# Shaping a minibinder for a Saccharibacteria phosphatase domain

The target is a phosphotyrosine protein phosphatase I domain-containing protein from Candidatus Saccharibacteria. The sequence used here may be a single domain of it.

Target sequence: MRILFVCEGNMMRSQMAEVFYNSLTNSSAATSAGATAETKDHISPRAIEVLDEVGIDGRNLRPKQATPAMVEQADRVVYFPSDFMPDYVKDSPKAELWDVVDPHYHREQGMDLVRTVRDDIRHKVAVLVSKT

The starting design, an 84-residue helical minibinder: SEEARRRKFVRSPVIREIAREILRRMGVTDEGFIEGLLEEFLEALFEFTERRAREGDPDPGGFSAQEMEEVAREVLAQNRLAAQ

Modelled complex:
Amino acid sequence: MRILFVCEGNMMRSQMAEVFYNSLTNSSAATSAGATAETKDHISPRAIEVLDEVGIDGRNLRPKQATPAMVEQADRVVYFPSDFMPDYVKDSPKAELWDVVDPHYHREQGMDLVRTVRDDIRHKVAVLVSKT
Amino acid sequence: SEEARRRKFVRSPVIREIAREILRRMGVTDEGFIEGLLEEFLEALFEFTERRAREGDPDPGGFSAQEMEEVAREVLAQNRLAAQ
């Protein structure tokens, strides 16, 4: 089963979902993308930090722009809230929304929020894997 | 460089389509008028991102839709005055 995780920038939420899924399944079945990732050069340093805390080296992860072809190739799509999420993601019959806040828009809450988001995504991924 | 980043931003098909959708969402329905505004709007957005980077924002490249609408509103105001 191939799964695509999509967030706004592919800098944090969808990257974490990808690595947790692949780590838990010992596979490369998950990939990720961002609605506005085309102009992004790196993932969030905050994402690297919280992944380090759980033993995952995220330094080679890179933002990837979402495309219709990625959605077509996936068996399942999971997306996160974004004002810029394309209709080909949102309207896809493969798509499920995970309502996880984007820490970028809540920077004042610091690393505690990033860790909460990490743990929420890790839990959601574990549940997803248990059903498949 | 800044010039290379500017070209990548302003010429991005993804960013350009998002910018068009913001203008349509704000009630601009004439596609010719949208295309005439687009370069000015994208340049203004780019400058806002670059200012954030210079001020030390750790994630300078994210706009909310509301932030994009504010930039668009200023561009529209200047062009509505010129177009009267």
């Amino acid at each position: 089963m191939r799964i695509l995780f999509v967030c706004e920038g592919n800098m944090m939420r969808s990257q974490m979902a990808e690595v947790f899924y692949n780590s838990l399944t010992n596979s490369s079945a998950a990939t990720s993308a961002g609605a506005t990732a085309e102009t992004k050069d790196h993932i969030s340093p905050r994402a690297i930090e919280v992944l380090d805390e759980v033993g995952i080296d995220g330094r080679n992860l890179r933002p990837k722009q979402a495309t219709p072809a990625m959605v077509e190739q996936a068996d399942r799509v999971v997306y996160f809230p974004s004002d810029f999420m394309p209709d080909y993601v949102k309207d896809s019959p493969k798509a499920e929304l995970w309502d996880v806040v984007d820490p970028h828009y809540h920077r004042e809450q610091g690393m505690d929020l990033v860790r909460t988001v990490r743990d929420d995504i890790r839990h959601k991924v574990a549940v997803l894997v248990s059903k498949t | 460089s800044e010039e290379a980043r500017r070209r990548k931003f302003v010429r991005s098909p993804v960013i350009r389509e998002i910018a068009r959708e913001i203008l349509r969402r704000m009630g601009v329905t004439d596609e010719g008028f949208i295309e005439g505004l687009l370069e000015e709007f994208l340049e203004a957005l780019f400058e806002f991102t670059e200012r954030r980077a210079r001020e030390g924002d750790p994630d300078p490249g994210g706009f909310s839709a509301q932030e994009m609408e504010e930039v668009a509103r200023e561009v529209l105001a200047q062009n509505r005055l010129a177009a009267q």

The site on the target includes a polar loop around Glu38, Thr39, Lys40 and Asp41, another loop bearing Asp83 and Phe84, and helical segments carrying Arg46, His104, Tyr105 and Arg107.

All structures and binding effects here are inferred by computation, not observed. Each trial makes one or more replacements in the working design, the best binder so far, and is compared with it.

## Trial 1: I18V

With I18V, the binder comes out behind in the prediction. Its Ile18, in helix 2, rests against target Phe84. Valine is one carbon smaller and may fill that space less well in this setting, but the variant cannot be placed reliably on the target. The starting design stays.

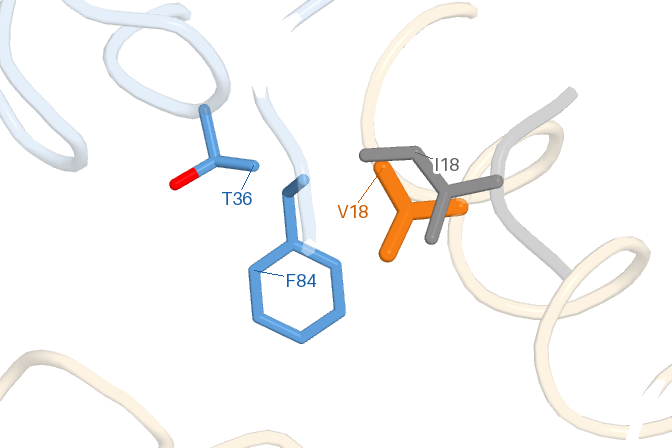
I18V beside target Thr36 and Phe84, with the old side chain gray, the new one orange and target residues blue. Dashes in these pictures mark polar contacts in a single prediction; the text follows the consensus of the predictions, so the two can differ.

## Trial 2: V14F + I15V

V14F + I15V comes out far behind in the prediction and is dropped. In helix 2, binder Val14 lies against target Glu38 and Gln65 and hydrogen-bonds to that glutamate through its backbone, while binder Ile15 grazes target Thr39. The variant has no dependable binding geometry. A phenyl ring may be too bulky here, though neither replacement is tested alone.

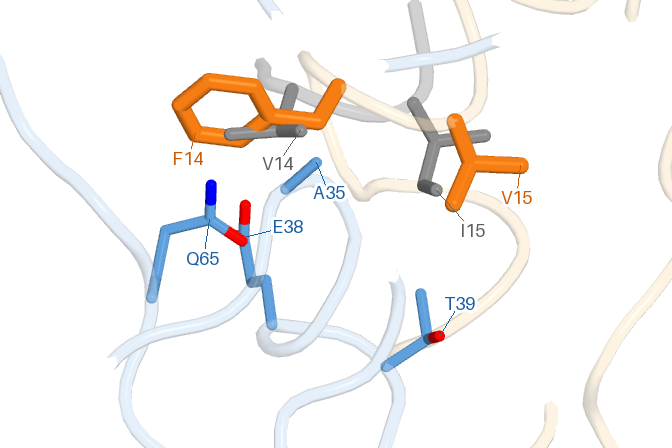
V14F + I15V with target Ala35, Glu38, Thr39 and Gln65.

## Trial 3: K8M + P13Y + I15V

Combining K8M + P13Y + I15V puts the binder far behind in the prediction. Binder Lys8, in helix 1, contacts target Thr39 and forms a salt bridge with target Asp41, whereas binder Pro13 and Ile15 only skim the surface. Uncharged methionine cannot make that bridge, which may be part of why no convincing complex emerges. None is kept.

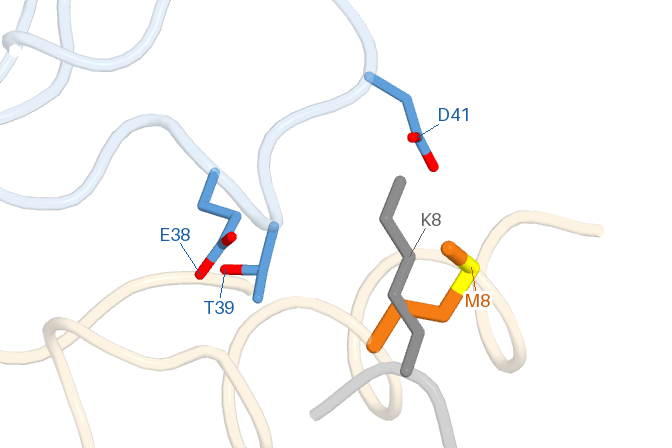
K8M near target Glu38, Thr39 and Asp41, with the variant overlaid on the earlier pose.

## Trial 4: S12E + D59Y + S64A

In the prediction, S12E + D59Y + S64A comes out far behind, so the starting design remains. All three are loop positions. Binder Ser12 hydrogen-bonds to target Glu38, and glutamate would set one acid beside another. Binder Asp59 and Ser64 make only glancing contacts. Repulsion is plausible, but the variant's placement is too uncertain to confirm it.

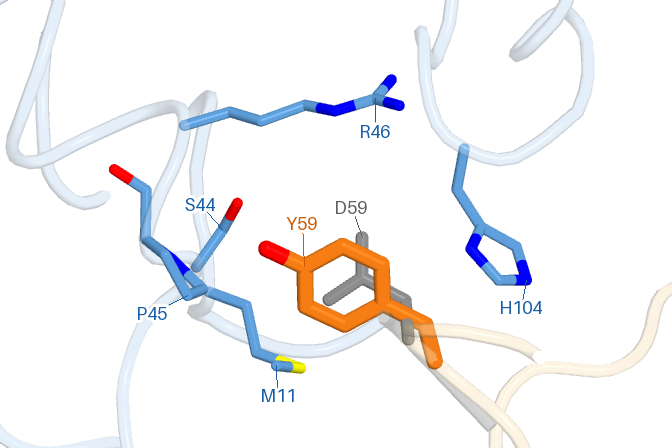
D59Y overlaid on the earlier pose, among target Met11, Ser44, Pro45, Arg46 and His104.

## Trial 5: I22V + G61Q + Q66P

I22V + G61Q + Q66P comes out ahead in the prediction and becomes the working design. Binder Gly61 only brushes target Lys40. Glutamine gives this loop an amide side chain suited to a polar surface, and it hydrogen-bonds with target Asp41, including its backbone. It also contacts target Met11 and bonds to target Lys40 through its own backbone.

The other positions previously lack steady contacts. Now binder Val22, in helix 2, meets target Phe84, and binder Pro66, in helix 4, sets its nonpolar ring against target Tyr105.

Elsewhere, binder Ile15 and Ile18 gain packing with target Thr39 and Thr36, respectively, and binder Arg25 bonds to the backbone of target Asp83. Binder Phe63 and Ala65 lose backbone hydrogen bonds to target Tyr105 and Asp83. No single replacement can take the credit.

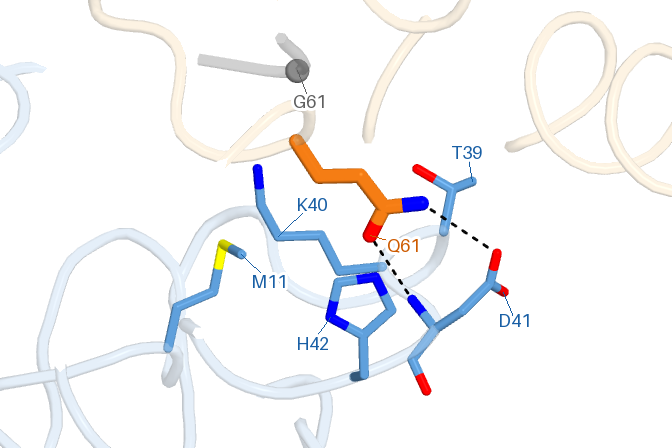
G61Q with target Met11, Thr39, Lys40, Asp41 and His42.

## Trial 6: S64T

The replacement S64T moves the binder ahead in the prediction and is carried forward. In the binder's loop, Ser64 leans on target Tyr105, while threonine reaches target His104 as well. It keeps the hydroxyl and adds a methyl group, which probably improves the fit against these rings. The gain comes even though binder Gln61 loses its packing with target Met11.

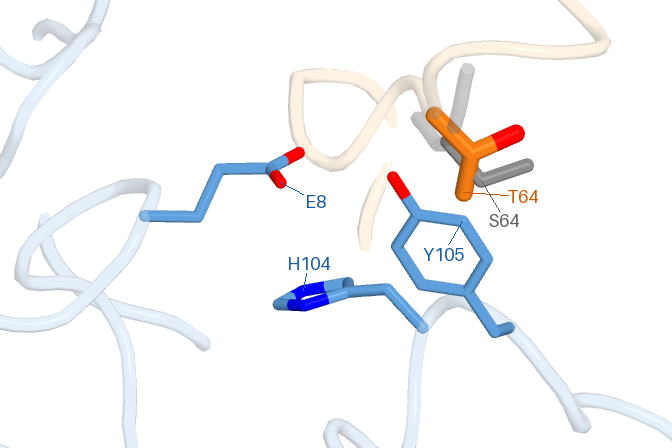
S64T beside target Glu8, His104 and Tyr105.

## Trial 7: F9S + D59Q + A65Y

The variant F9S + D59Q + A65Y comes out far behind in the prediction and is set aside. In the working design, binder Asp59 is now well connected: it hydrogen-bonds to target Ser44 and His104, forms a salt bridge with target Arg46, and bonds through its backbone to target Arg107. Glutamine removes its charge.

Serine also removes the ring that binder Phe9 lays on target Thr39, and tyrosine may crowd the spot where binder Ala65 meets target Asp83 and Phe84. Any of these could explain the lack of a reliable pose.

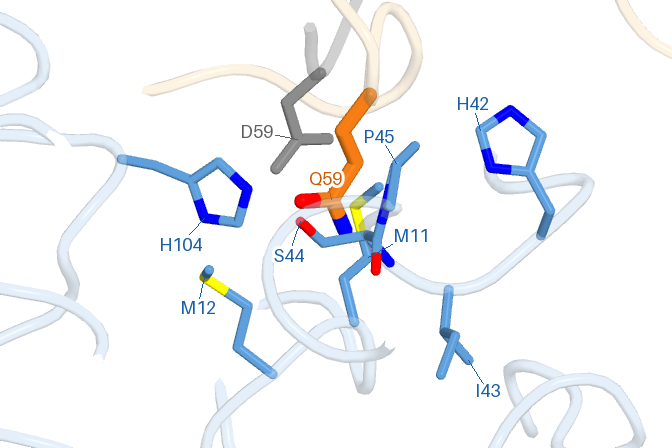
D59Q superimposed on the earlier pose, near target Met11, Ser44, Pro45 and His104.

## Trial 8: E67Y + M68V

With E67Y + M68V, the design falls far behind in the prediction, and neither is retained. Both sit in helix 4. Binder position 67 hardly reaches target Arg107 with either side chain. Binder Met68, however, contacts target Phe84, and the shorter valine does not, suggesting that reach matters. Packing against target Glu38, Thr39 and Arg46 is also lost elsewhere.

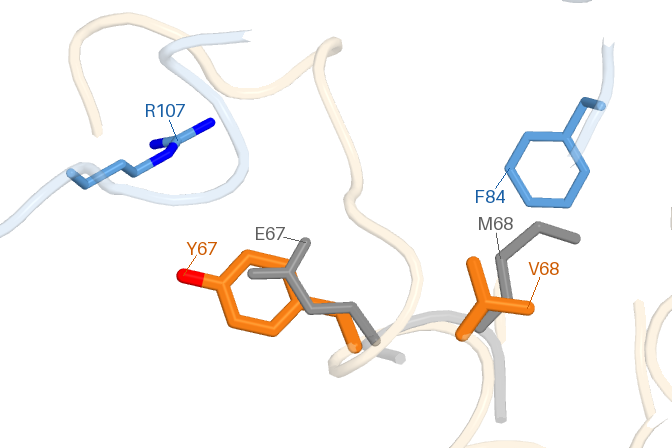
E67Y + M68V with target Phe84 and Arg107.

## Trial 9: F9R + I15R

F9R + I15R lands far behind in the prediction and is discarded. Binder Phe9 and Ile15, from helices 1 and 2, both press against target Thr39. Arginines put long, charged side chains into this nonpolar packing, where they may be costly to bury. No trustworthy complex is available to check that idea.

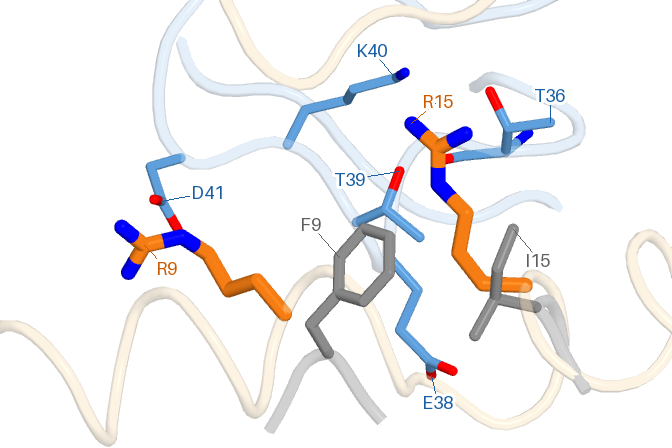
F9R + I15R overlaid on the earlier pose, beside target Thr36 and Glu38 through Asp41.

## Trial 10: V14T + Q61D + G62T

The prediction has V14T + Q61D + G62T coming out far behind, leaving the working design unchanged. Binder Thr14 adds hydrogen bonding to target Glu38. Binder Thr62 adds packing with target Met11 and His104 and further bonding to target Arg107.

Binder Asp61, though, loses the glutamine's bonds to target Lys40 and Asp41, perhaps because it is shorter and shares the latter's charge. Some packing with target Glu38, Phe84 and His104 also disappears elsewhere. New hydrogen bonds do not guarantee a better design.

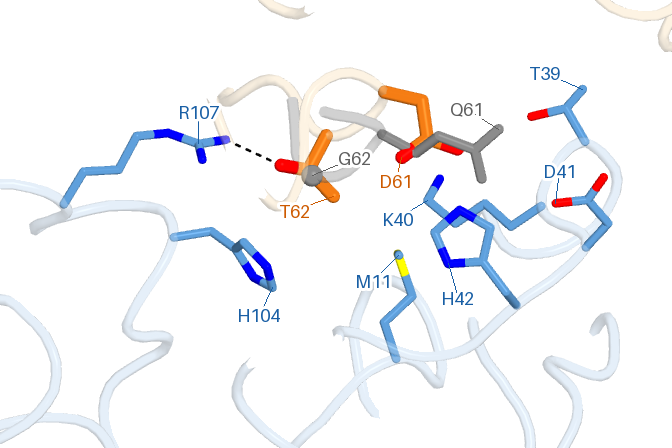
Q61D + G62T among target Met11, Lys40, Asp41, His104 and Arg107.

## Trial 11: D59Q + A65M

Pairing D59Q + A65M leaves the binder far behind in the prediction, so both are dropped. Glutamine cannot reproduce the salt bridge from binder Asp59 to target Arg46, and methionine may need more room than binder Ala65 has beside target Asp83 and Phe84. The variant finds no clear placement, and the two effects cannot be separated.

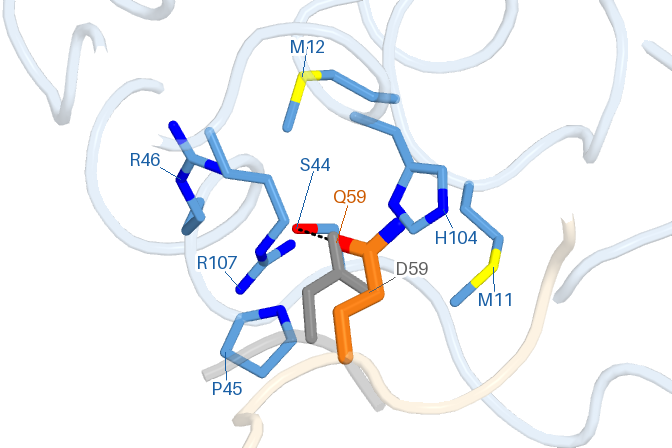
D59Q with target Ser44, Arg46, His104 and Arg107.

## Trial 12: G36R + Q61G + P66A

G36R + Q61G + P66A comes out far behind in the prediction and is not adopted. Binder position 36, in helix 3, has no lasting target contact before or after. Restoring binder Gly61 gives up the bonds to target Lys40 and Asp41, and binder Ala66 loses proline's contact with target Tyr105. These losses probably matter, although the binder also shifts, exchanging other contacts as it moves.

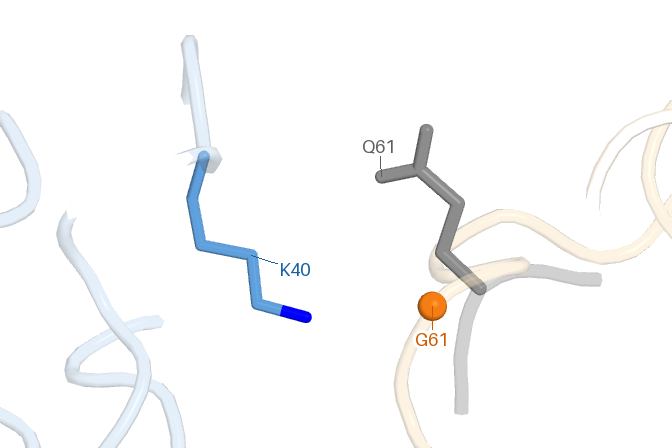
Q61G near target Lys40, with the old binder laid onto the new pose.

## Trial 13: R5A + D59W + Q61N

After R5A + D59W + Q61N, the design comes out far behind in the prediction, and none is kept. Binder Arg5, in helix 1, scarcely meets target Asp41, so the loop replacements are likelier causes. Tryptophan puts a large neutral ring where binder Asp59 pairs with target Arg46, and asparagine shortens the reach of binder Gln61. Without a secure pose, this remains inference.

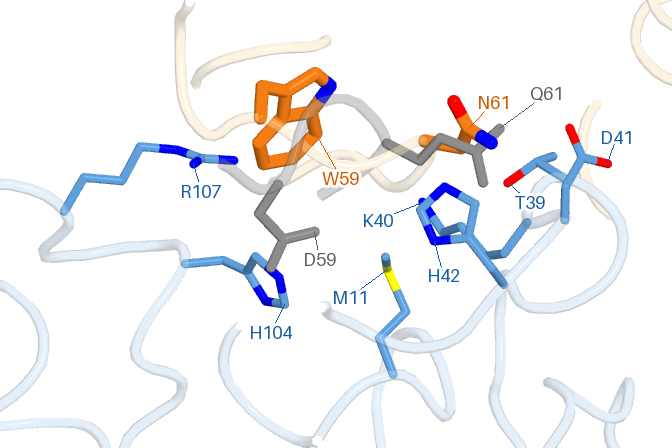
D59W + Q61N overlaid on the earlier pose, near target Met11, Lys40, Asp41, His104 and Arg107.

## Trial 14: T64S + P66Q

Restoring two starting residues with T64S + P66Q sends the binder far behind in the prediction. Binder Ser64 keeps contact with target Tyr105 but not His104, and binder Gln66 makes no steady contact. Other contacts rearrange too. The result agrees with trial 6 and suggests that proline also contributes. Binder Thr64 and Pro66 stay.

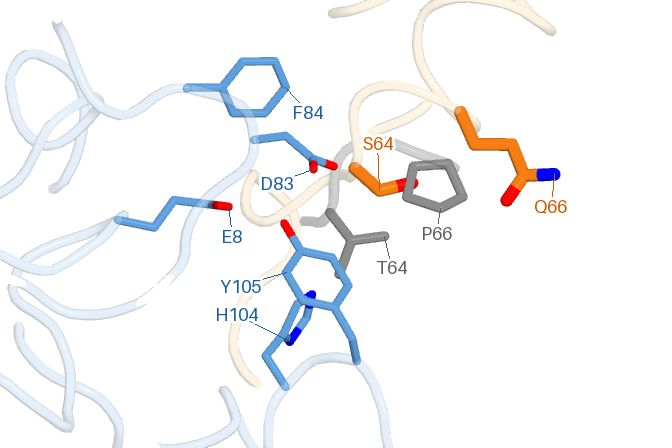
T64S + P66Q with target Asp83, Phe84, His104 and Tyr105.

## Trial 15: T64I

On its own, T64I comes out far behind in the prediction, and threonine is retained. Isoleucine still lies against target His104 and Tyr105, but neighboring binder Ala65 loses its backbone hydrogen bond to that tyrosine. Exchanging a hydroxyl for a larger hydrocarbon group may disturb the loop's fit.

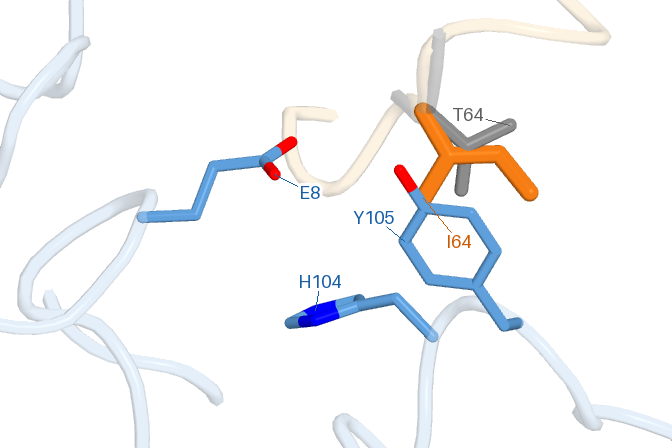
T64I beside target Glu8, His104 and Tyr105.

## Trial 16: I18M

The I18M variant finishes far behind in the prediction and is dropped. Binder Ile18 touches target Thr36 and Phe84, whereas methionine keeps only the latter. That difference alone does not readily explain so large a drop. A flexible, unbranched chain may fit here less well than a compact, branched one.

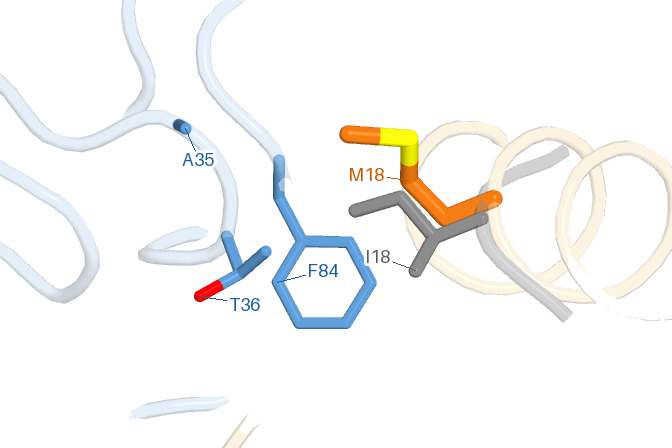
I18M with target Ala35, Thr36 and Phe84.

## Trial 17: S12Y + D59Y + T64F

Together, S12Y + D59Y + T64F come out far behind in the prediction and are discarded. Aromatic rings replace small polar loop residues: binder Ser12 beside target Glu38, binder Asp59 beside target Ser44 and Arg46, and binder Thr64 beside target His104 and Tyr105. Crowding and lost polar bonds could both explain why no credible complex results.

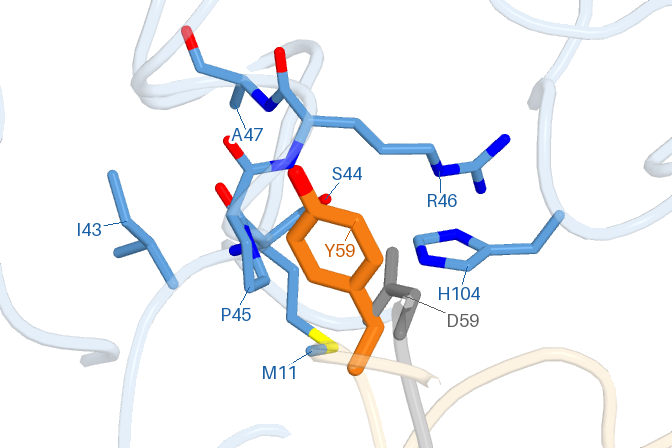
D59Y superimposed on the earlier pose, among target Met11, Ser44, Arg46 and His104.

## Trial 18: D57S

With D57S alone, the binder comes out far behind in the prediction. Its loop residue Asp57 forms a salt bridge with target Arg107, which the shorter, neutral serine only grazes. No other contact changes, so the charge pair probably matters for predicted affinity. Aspartate stays.

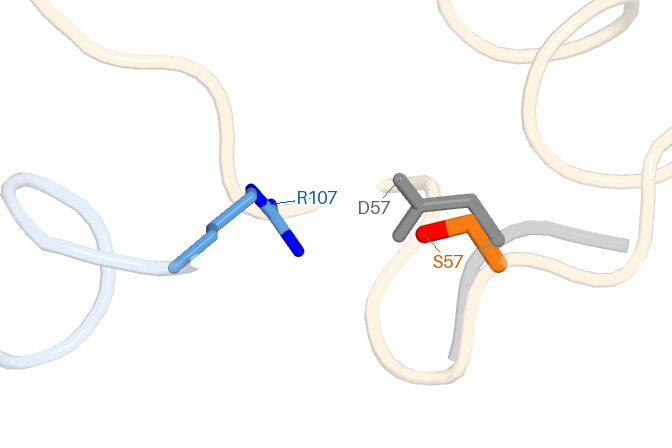
D57S beside target Arg107.

## Trial 19: I15M + I18V

In the prediction, I15M + I18V comes out ahead, and both are kept. In helix 2, binder Met15 preserves contact with target Thr39, while binder Val18 holds target Phe84 but lets go of target Thr36. Binder Arg25 gains packing with target Asp83, and binder Ser12 loses packing with target Glu38.

I18V alone comes out behind in trial 1, so its effect may depend on its neighbors, or methionine may outweigh its cost. The contacts do not settle which.

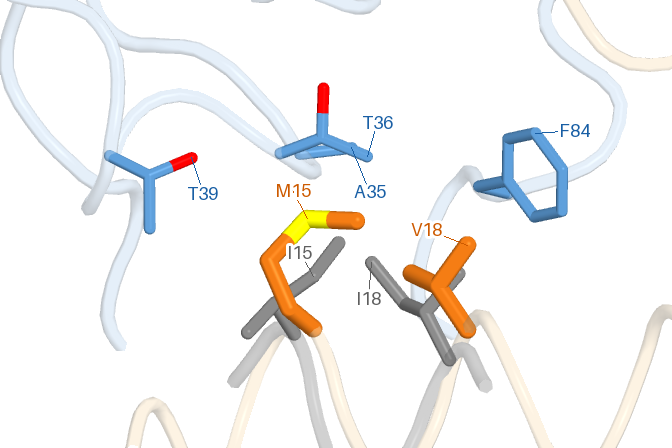
I15M + I18V with target Ala35, Thr36, Thr39 and Phe84.

## The final design

The best design comes from trial 19: SEEARRRKFVRSPVMREVAREVLRRMGVTDEGFIEGLLEEFLEALFEFTERRAREGDPDPQGFTAPEMEEVAREVLAQNRLAAQ

It carries I15M + I18V + I22V + G61Q + S64T + Q66P and comes out far ahead of the start in the prediction, with a confidently modelled interface.

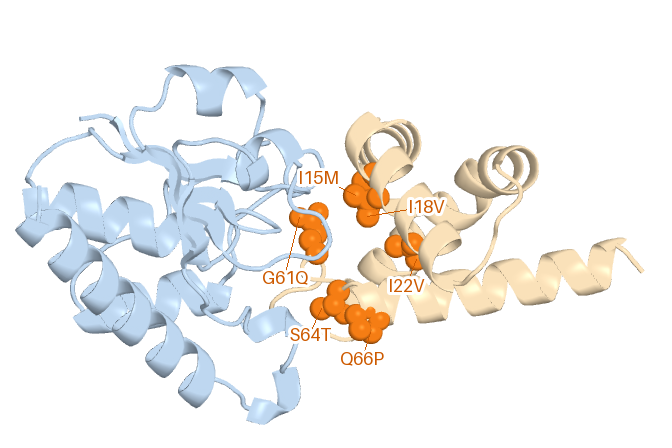
The whole final complex, with the target pale blue, the binder pale orange and side chains that differ from the start as orange spheres.

## What this target wants from a binder

The predictions favor a polar binder loop with well-placed charges. Binder Asp57 and Asp59 pair with target Arg107 and Arg46, though only the former is tested alone. Binder Gln61 offers a long, neutral amide near target Lys40 and Asp41. At binder position 64, against target His104 and Tyr105, threonine is preferred to both serine and isoleucine.

Around that loop, they favor closely fitted nonpolar side chains. Binder Val18, Val22, Ala65 and Met68 gather around target Phe84, binder Phe9 and Met15 cover target Thr39, and binder Pro66 meets target Tyr105. Binder Ser12 and Val14 engage target Glu38, while binder Arg25 forms a salt bridge with target Asp83.

The predictions disfavor neutralizing the binder's loop aspartates or placing methionine at its position 18. They also disfavor designs that shorten binder residues 61 or 68, put arginine at 9 and 15, or add bulky groups at 12, 14, 59 or 65, although that evidence comes from combined replacements.